The target is SH3 domain-binding glutamic acid-rich-like protein 2: MVIRVFIASSSGFVAIKKKQQDVVRFLEANKIEFEEVDITMSEEQRQWMYKNVPPEKKPTQGNPLPPQIFNGDRYCGDYDSFFESKESNTVFSFLGLKPRLASKAEP

The starting design is an 82-residue minibinder: NSLSAKARREFREDGREIIRRYLNSKELDPNDTFYQVLEKVVGEEEARGMINFLRIFGGDYAKEYMEIMEREYREELRRFLQ

Predicted starting complex, target first:
Amino acid sequence: MVIRVFIASSSGFVAIKKKQQDVVRFLEANKIEFEEVDITMSEEQRQWMYKNVPPEKKPTQGNPLPPQIFNGDRYCGDYDSFFESKESNTVFSFLGLKPRLASKAEP
Amino acid sequence: NSLSAKARREFREDGREIIRRYLNSKELDPNDTFYQVLEKVVGEEEARGMINFLRIFGGDYAKEYMEIMEREYREELRRFLQ
């Protein structure tokens, strides 16, 4: 399963840009394989995201804000959930990944 | 209105920073609207991107955001010119 990060490349808002960068930079720094899915450029992927965010996590009006994080088809969460997982050292569980022992344990 | 209170506050803070940058610029024109302020600070393409983003993700909040920011901009401009 591959982590997928749904992003809007043309958001205009610093708040959105920073959140998207924070997620991507974290995944890169931890050498976690992932794909960026640009929902500004793909109506199909945007509709997939809307459909696959759990109903209880959807806003009552409008659409879920990027970034949105999936592991394959499994919804992990939004930026706030991701941030909380980093603060509580549960981010690998949040992503549905096996815990890492330490970075120095890599071959 | 679909956006969380936190998200709405963050978007307003982005708008306030743009207003602060505009008022500290040499491009000040008291007749500018908030949309023209956006265009001058971030450029026409980026200003359109901000509005389009709000329409896609915020529904009716796009209109509300622009009204709120216009009011805040006018208030800050008034204070700046005194």
């Amino acid at each position: 399963m591959v982590i997928r990060v749904f992003i809007a490349s043309s958001s205009g808002f610093v708040a959105i840009k920073k959140k998207q960068q924070d997620v991507v930079r974290f995944l890169e720094a931890n050498k976690i394989e992932f794909e960026e899915v640009d929902i500004t450029m793909s109506e199909e992927q945007r509709q997939w995201m809307y459909k696959n965010v759990p109903p209880e996590k959807k806003p009552t009006q409008g659409n879920p804000l990027p970034p949105q994080i999936f592991n394959g088809d499994r919804y992990c969460g939004d930026y706030d959930s991701f941030f909380e997982s980093k603060e509580s050292n549960t981010v690998f569980s949040f992503l549905g990944l096996k815990p890492r022992l330490a970075s120095k344990a890599e071959p | 209105n679909s956006l969380s209170a936190k998200a709405r506050r963050e978007f307003r803070e982005d708008g306030r920073e743009i207003i602060r940058r505009y008022l500290n610029s040499k491009e000040l024109d008291p007749n500018d609207t908030f949309y023209q302020v956006l265009e001058k600070v971030v450029g026409e393409e980026e200003a359109r991107g901000m509005i389009n983003f709000l329409r896609i993700f915020g529904g009716d909040y796009a209109k509300e955001y622009m009204e709120i920011m216009e009011r805040e901009y006018r208030e800050e401009l008034r204070r700046f010119l005194q």

The site centers on two target loops, one carrying Phe13 and the other Leu65 and Pro66. With the target's Ile16, these residues form a hydrophobic patch, bordered by its charged Lys17, Lys19, Arg46 and Asp80. The binder approaches mainly with its first and third helices.

All structures and binding effects described here are computed, and none is measured. Each round alters the best binder so far, called the reference, and is judged against it.

What happens when Glu46Asp shortens an acidic side chain in the binder's third helix? The substitution is predicted to be harmless, and the reference stays as it is. Glutamate lies against the target's Gly12 and forms a salt bridge with its Lys17. Aspartate keeps the bridge but leaves Gly12, which suggests that this contact is worth little.

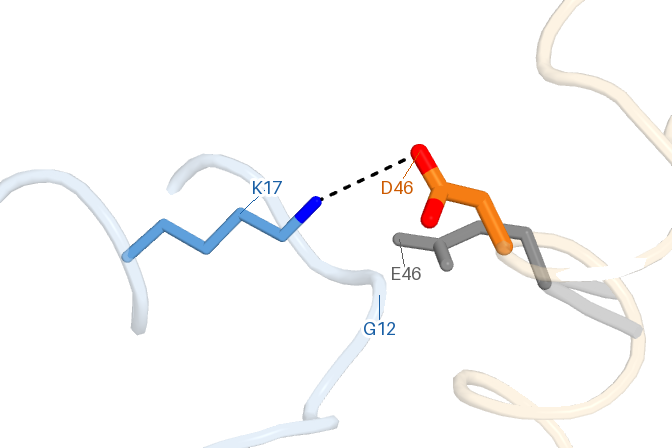
Glu46Asp beside target Gly12 and Lys17, with the old side chain in gray, the new one in orange and target residues in blue. The close-ups each come from a single predicted structure, whose polar contacts are dashed; the description keeps to bonds found in a majority of the models.

How does Tyr65Asn fare in the fourth helix? It comes out behind in the prediction and is dropped. The tyrosine rests against the target's Phe13, whereas the small, polar asparagine makes no lasting contact. The likely cost is leaving part of a hydrophobic ring uncovered.

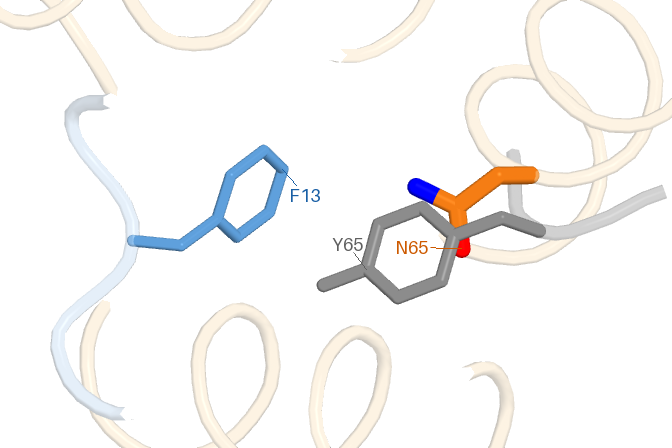
Tyr65Asn with the target's Phe13.

What about Glu10Asp + Asp14Val, both in the first helix? The modelled interface deteriorates, so neither is kept. Shortening binder residue 10 breaks its salt bridge with target Lys19. Asp14 touches the target's Phe13 and Val14 and hydrogen-bonds to the backbone of its Val14 and Ala15; valine, whose side chain cannot accept such bonds, retains only Phe13. Elsewhere, the binder's Tyr65 leaves Phe13, while its Phe57 gains target Ala8 and Arg46. The lost polar interactions probably matter, but the blame cannot be divided between the substitutions.

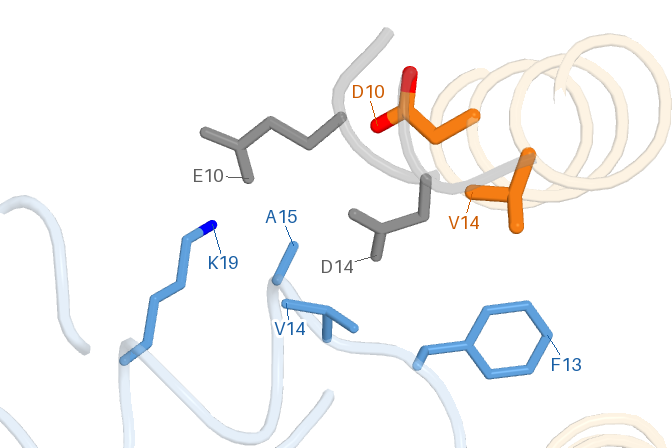
Glu10Asp + Asp14Val with target Phe13, Val14, Ala15 and Lys19.

Where does Glu44Lys + Ile56Asp, in the third helix, take the design? The pair is predicted to improve binding and becomes the reference. Ile56 merely leans on the target's Arg46, whereas aspartate answers its positive charge with a salt bridge and preserves the backbone hydrogen bond to target Asn63. The binder's Phe57 also settles against Asn63. Binder residue 44 has no stable contact in either form, so the bridge is the more obvious explanation, although this round does not isolate it.

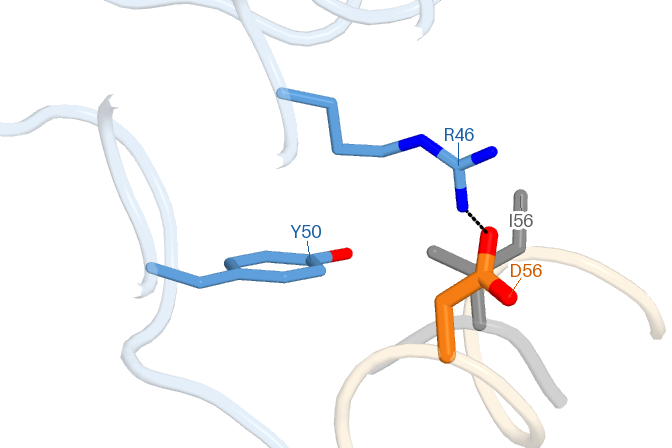
Ile56Asp with target Arg46 and Tyr50.

What does Phe11Met do, exchanging one hydrophobic side chain for another in the first helix? The calculation strongly disfavors it, and Phe11 stays. The ring spans the target's Phe13, Ile16 and Leu65, while methionine reaches only Phe13. The hydrogen bond between the backbones of binder Phe57 and target Asn63 disappears too. A broad, rigid ring seems able to link the two target loops in a way that a slim, flexible chain cannot.

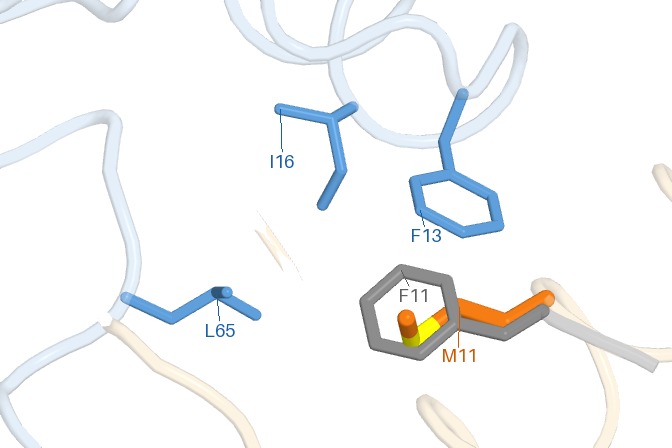
Phe11Met with target Phe13, Ile16 and Leu65.

And if Glu46Gly removes a side chain altogether? The prediction is essentially unchanged, and the reference keeps its glutamate. Both the contact with target Gly12 and the salt bridge to Lys17 vanish. Since aspartate and glycine are both tolerated, this bridge appears to add little, perhaps because water competes well for charges at the edge of an interface.

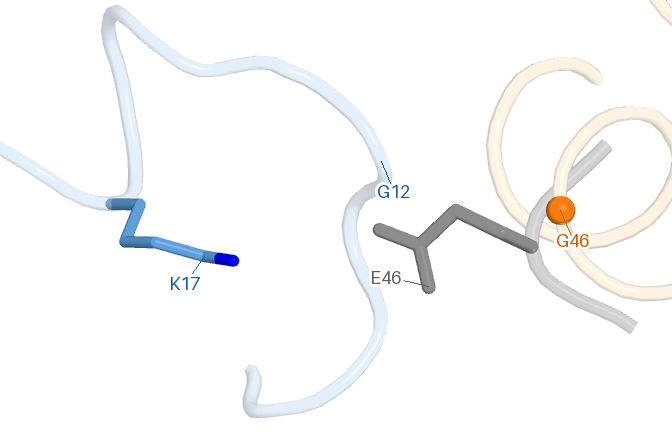
Glu46Gly with target Gly12 and Lys17.

How does the first helix respond to Glu10Tyr? The modelled interface deteriorates sharply, and the substitution is discarded. Glutamate pairs with the target's Lys19, but the uncharged tyrosine only grazes that lysine and nearby Ala15. The binder's Phe57 also loses its backbone bond to target Asn63. Together with the earlier round containing aspartate here, this suggests that position 10 needs both negative charge and enough reach. Salt bridges that look alike can evidently differ greatly in value.

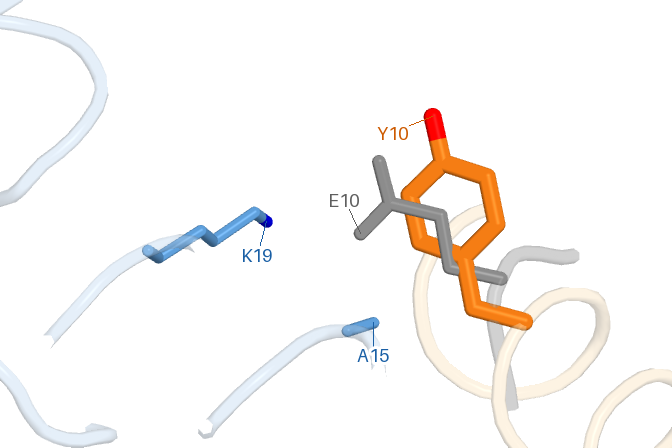
Glu10Tyr with target Ala15 and Lys19.

What follows when Gly49Asn adds a side chain to the third helix? It comes out ahead in the prediction and is carried into the reference. Glycine scarcely reaches the target's Ser10 and Ser11, whereas asparagine sits against Ser10. It plausibly fills a gap with a polar group suited to this serine-bearing stretch of loop.

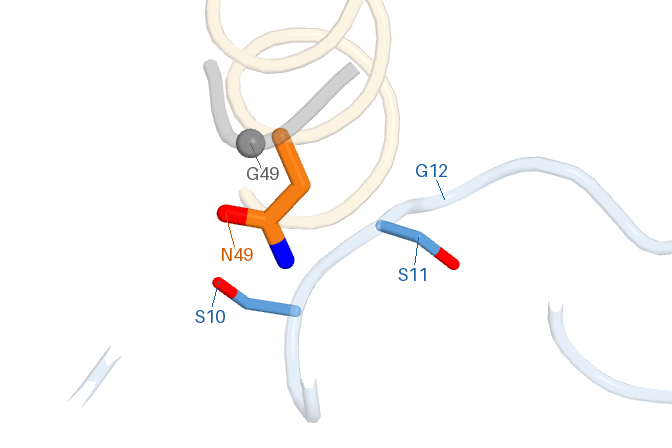
Gly49Asn with target Ser10, Ser11 and Gly12.

What comes of Phe11Met + Lys63Tyr? The pair is predicted to impair binding severely and is set aside. Methionine again holds the target's Phe13 while giving up its Ile16 and Leu65, and the binder's Asn1 loses a backbone hydrogen bond to target Thr60. Binder residue 63, in the fourth helix, makes no persistent contact as lysine or tyrosine. Because Phe11Met alone also carries a large penalty, it is the probable cause.

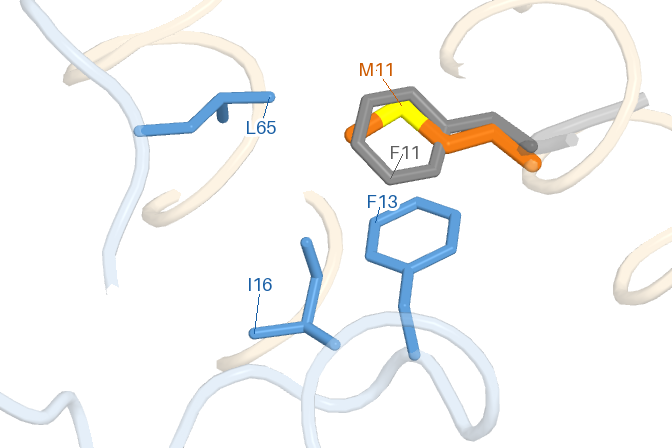
Phe11Met, from the paired substitution, with target Phe13, Ile16 and Leu65.

How about Asn1Gln + Asp14Glu, each longer by one carbon? The calculation is indifferent, and the reference is unchanged. The binder's first residue loses its backbone bond to target Thr60. Glutamate reproduces what aspartate does, touching the target's Phe13 and Val14 and bonding to the backbone of its Val14 and Ala15. Unless the two effects cancel, the Thr60 bond is dispensable and a carboxylate of either length serves at binder position 14.

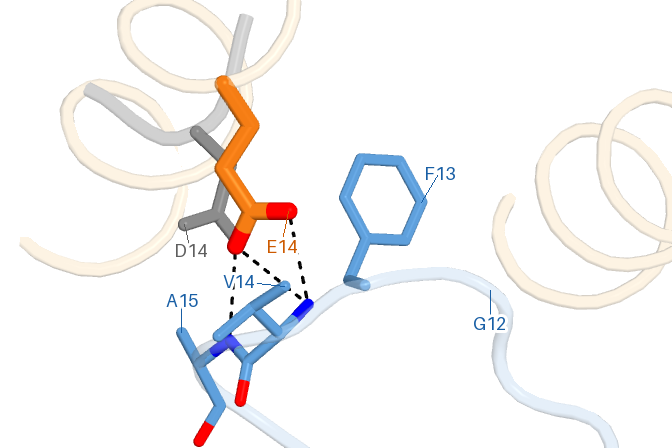
Asp14Glu with target Gly12, Phe13, Val14 and Ala15.

What is the effect of a large aromatic side chain, as in Asp56Trp? It is predicted to be harmful, so aspartate remains. Tryptophan lies against the target's Arg46 and Asn63 and adds a bond between its backbone and that of Asn63. However, the salt bridge to Arg46 is gone, and the binder's Phe57 loses contact with target Tyr50. Matching the arginine's charge appears to count for more than covering it.

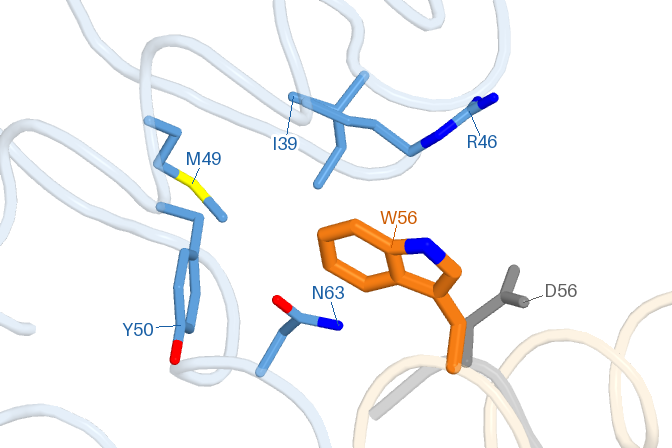
Asp56Trp with target Ile39, Arg46, Met49, Tyr50 and Asn63.

Next door, what does Phe57Thr bring? The design falls far behind in the prediction and is not retained. Phenylalanine nestles among the target's Ile39, Tyr50, Asn63, Pro64, Leu65 and Pro66. Threonine keeps the backbone bond to Asn63, but its small side chain meets only Leu65. A new backbone hydrogen bond from binder Asp56 to target Tyr50 apparently cannot make up for so much vacated hydrophobic surface.

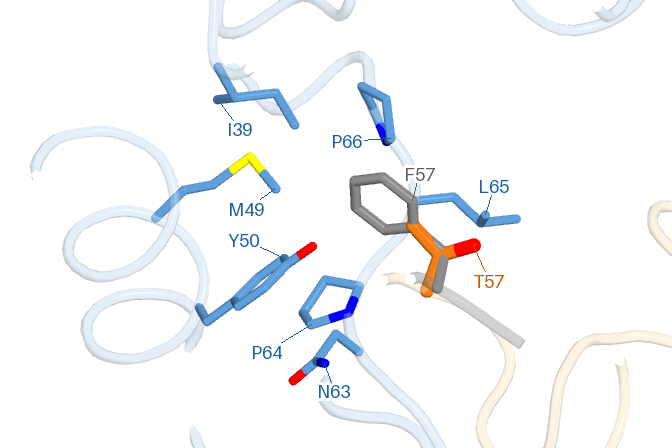
Phe57Thr with target Ile39, Met49, Tyr50 and the stretch from Asn63 to Pro66.

What happens with Gly59Tyr, in the loop after the third helix? It is disfavored by the calculation, and glycine stays. Either residue only brushes the target's Gly62, so the contacts do not explain the result. One possibility is that the binder's loop needs a backbone shape that glycine adopts more easily.

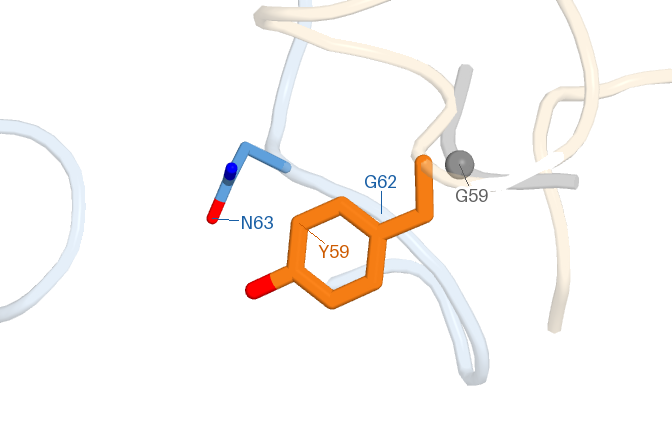
Gly59Tyr with target Gly62 and Asn63.

How does a smaller polar residue do, in Asn49Ser? The modelled interface deteriorates, leaving asparagine in the reference. Serine hydrogen-bonds to target Ser10 instead of fitting against it. Meanwhile, binder Ser2 and Asp56 gain bonds to the backbones of target Gln61 and Asn63, respectively, and binder Asn1 loses its bond to Thr60. As asparagine outdoes both glycine and serine, filling this space seems to matter more than adding a hydrogen bond.

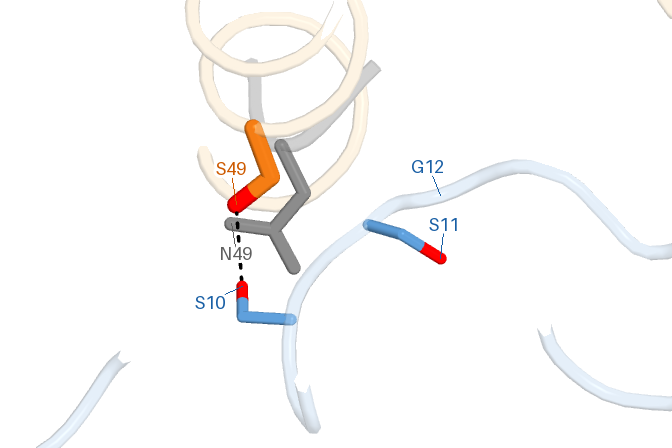
Asn49Ser with target Ser10, Ser11 and Gly12.

What should we expect of Asn1Leu + Phe53Tyr? The pair is predicted to be very harmful and is rejected. Leucine preserves the backbone bond to target Thr60. In the third helix, tyrosine keeps phenylalanine's contacts with target Ser11, Phe13, Ile16 and Leu65, but trades Pro66 for Ala8. The binder's Phe11 also loses Leu65, and its Phe57 loses the backbone bond to Asn63. A hydroxyl pushed into the hydrophobic center may unsettle its neighbors, though neither substitution is tested alone.

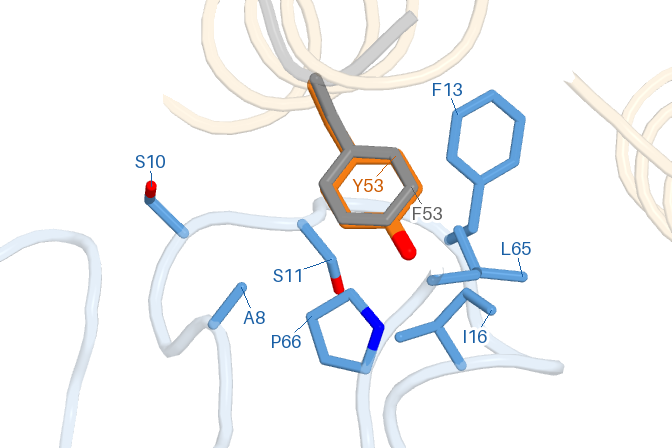
Phe53Tyr with target Ala8, Ser10, Ser11, Phe13, Ile16, Leu65 and Pro66.

What does lengthening the acid with Asp56Glu do? The modelled interface improves, and this design becomes the reference. Glutamate retains the salt bridge to target Arg46 and the backbone hydrogen bond to Asn63. It also rests against the target's Tyr50 and hydrogen-bonds to it. The extra carbon probably lets one side chain serve both the arginine and the tyrosine.

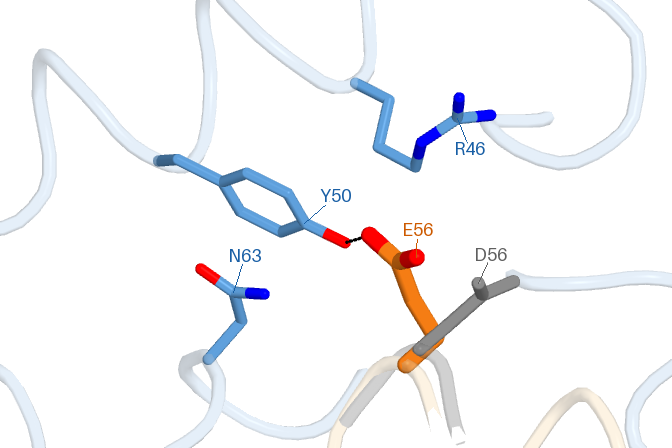
Asp56Glu with target Arg46, Tyr50 and Asn63.

The best design overall carries Glu44Lys + Gly49Asn + Ile56Glu. It comes out far ahead of the start in the prediction, and its interface is modelled with confidence.

Its sequence is: NSLSAKARREFREDGREIIRRYLNSKELDPNDTFYQVLEKVVGKEEARNMINFLREFGGDYAKEYMEIMEREYREELRRFLQ

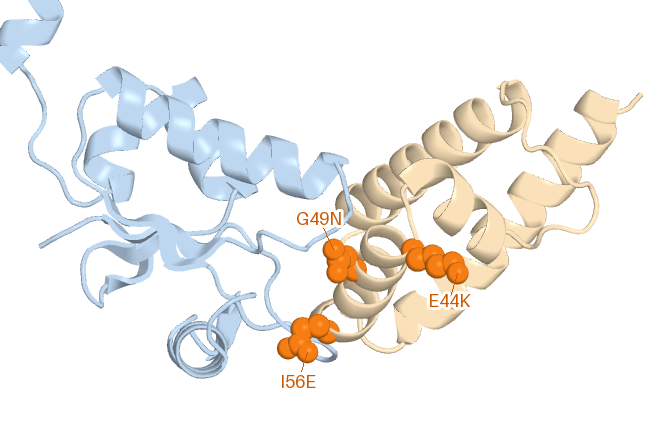
The whole final complex, with the target in pale blue, the binder in pale orange and the side chains that differ from the start as orange spheres.

So what does this target want from a binder? The predictions favor an aromatic center: binder Phe11, Phe53 and Phe57 over the target's hydrophobic patch, with Tyr65 helping to cover target Phe13. Around it they favor acids, namely glutamate at binder position 10 for target Lys19, glutamate at 56 for Arg46 and Tyr50, and apparently either acid at 14 for the backbone of Val14 and Ala15. Of the residues tried, asparagine does best at binder position 49 and glycine at 59. Position 46 is permissive, and the contribution of the binder's Lys44 remains unresolved.

The calculations argue against replacing the central rings with smaller side chains, exchanging the acids at 10 or 56 for aromatic bulk and, less certainly, putting valine at 14 or a hydroxyl on the ring at 53.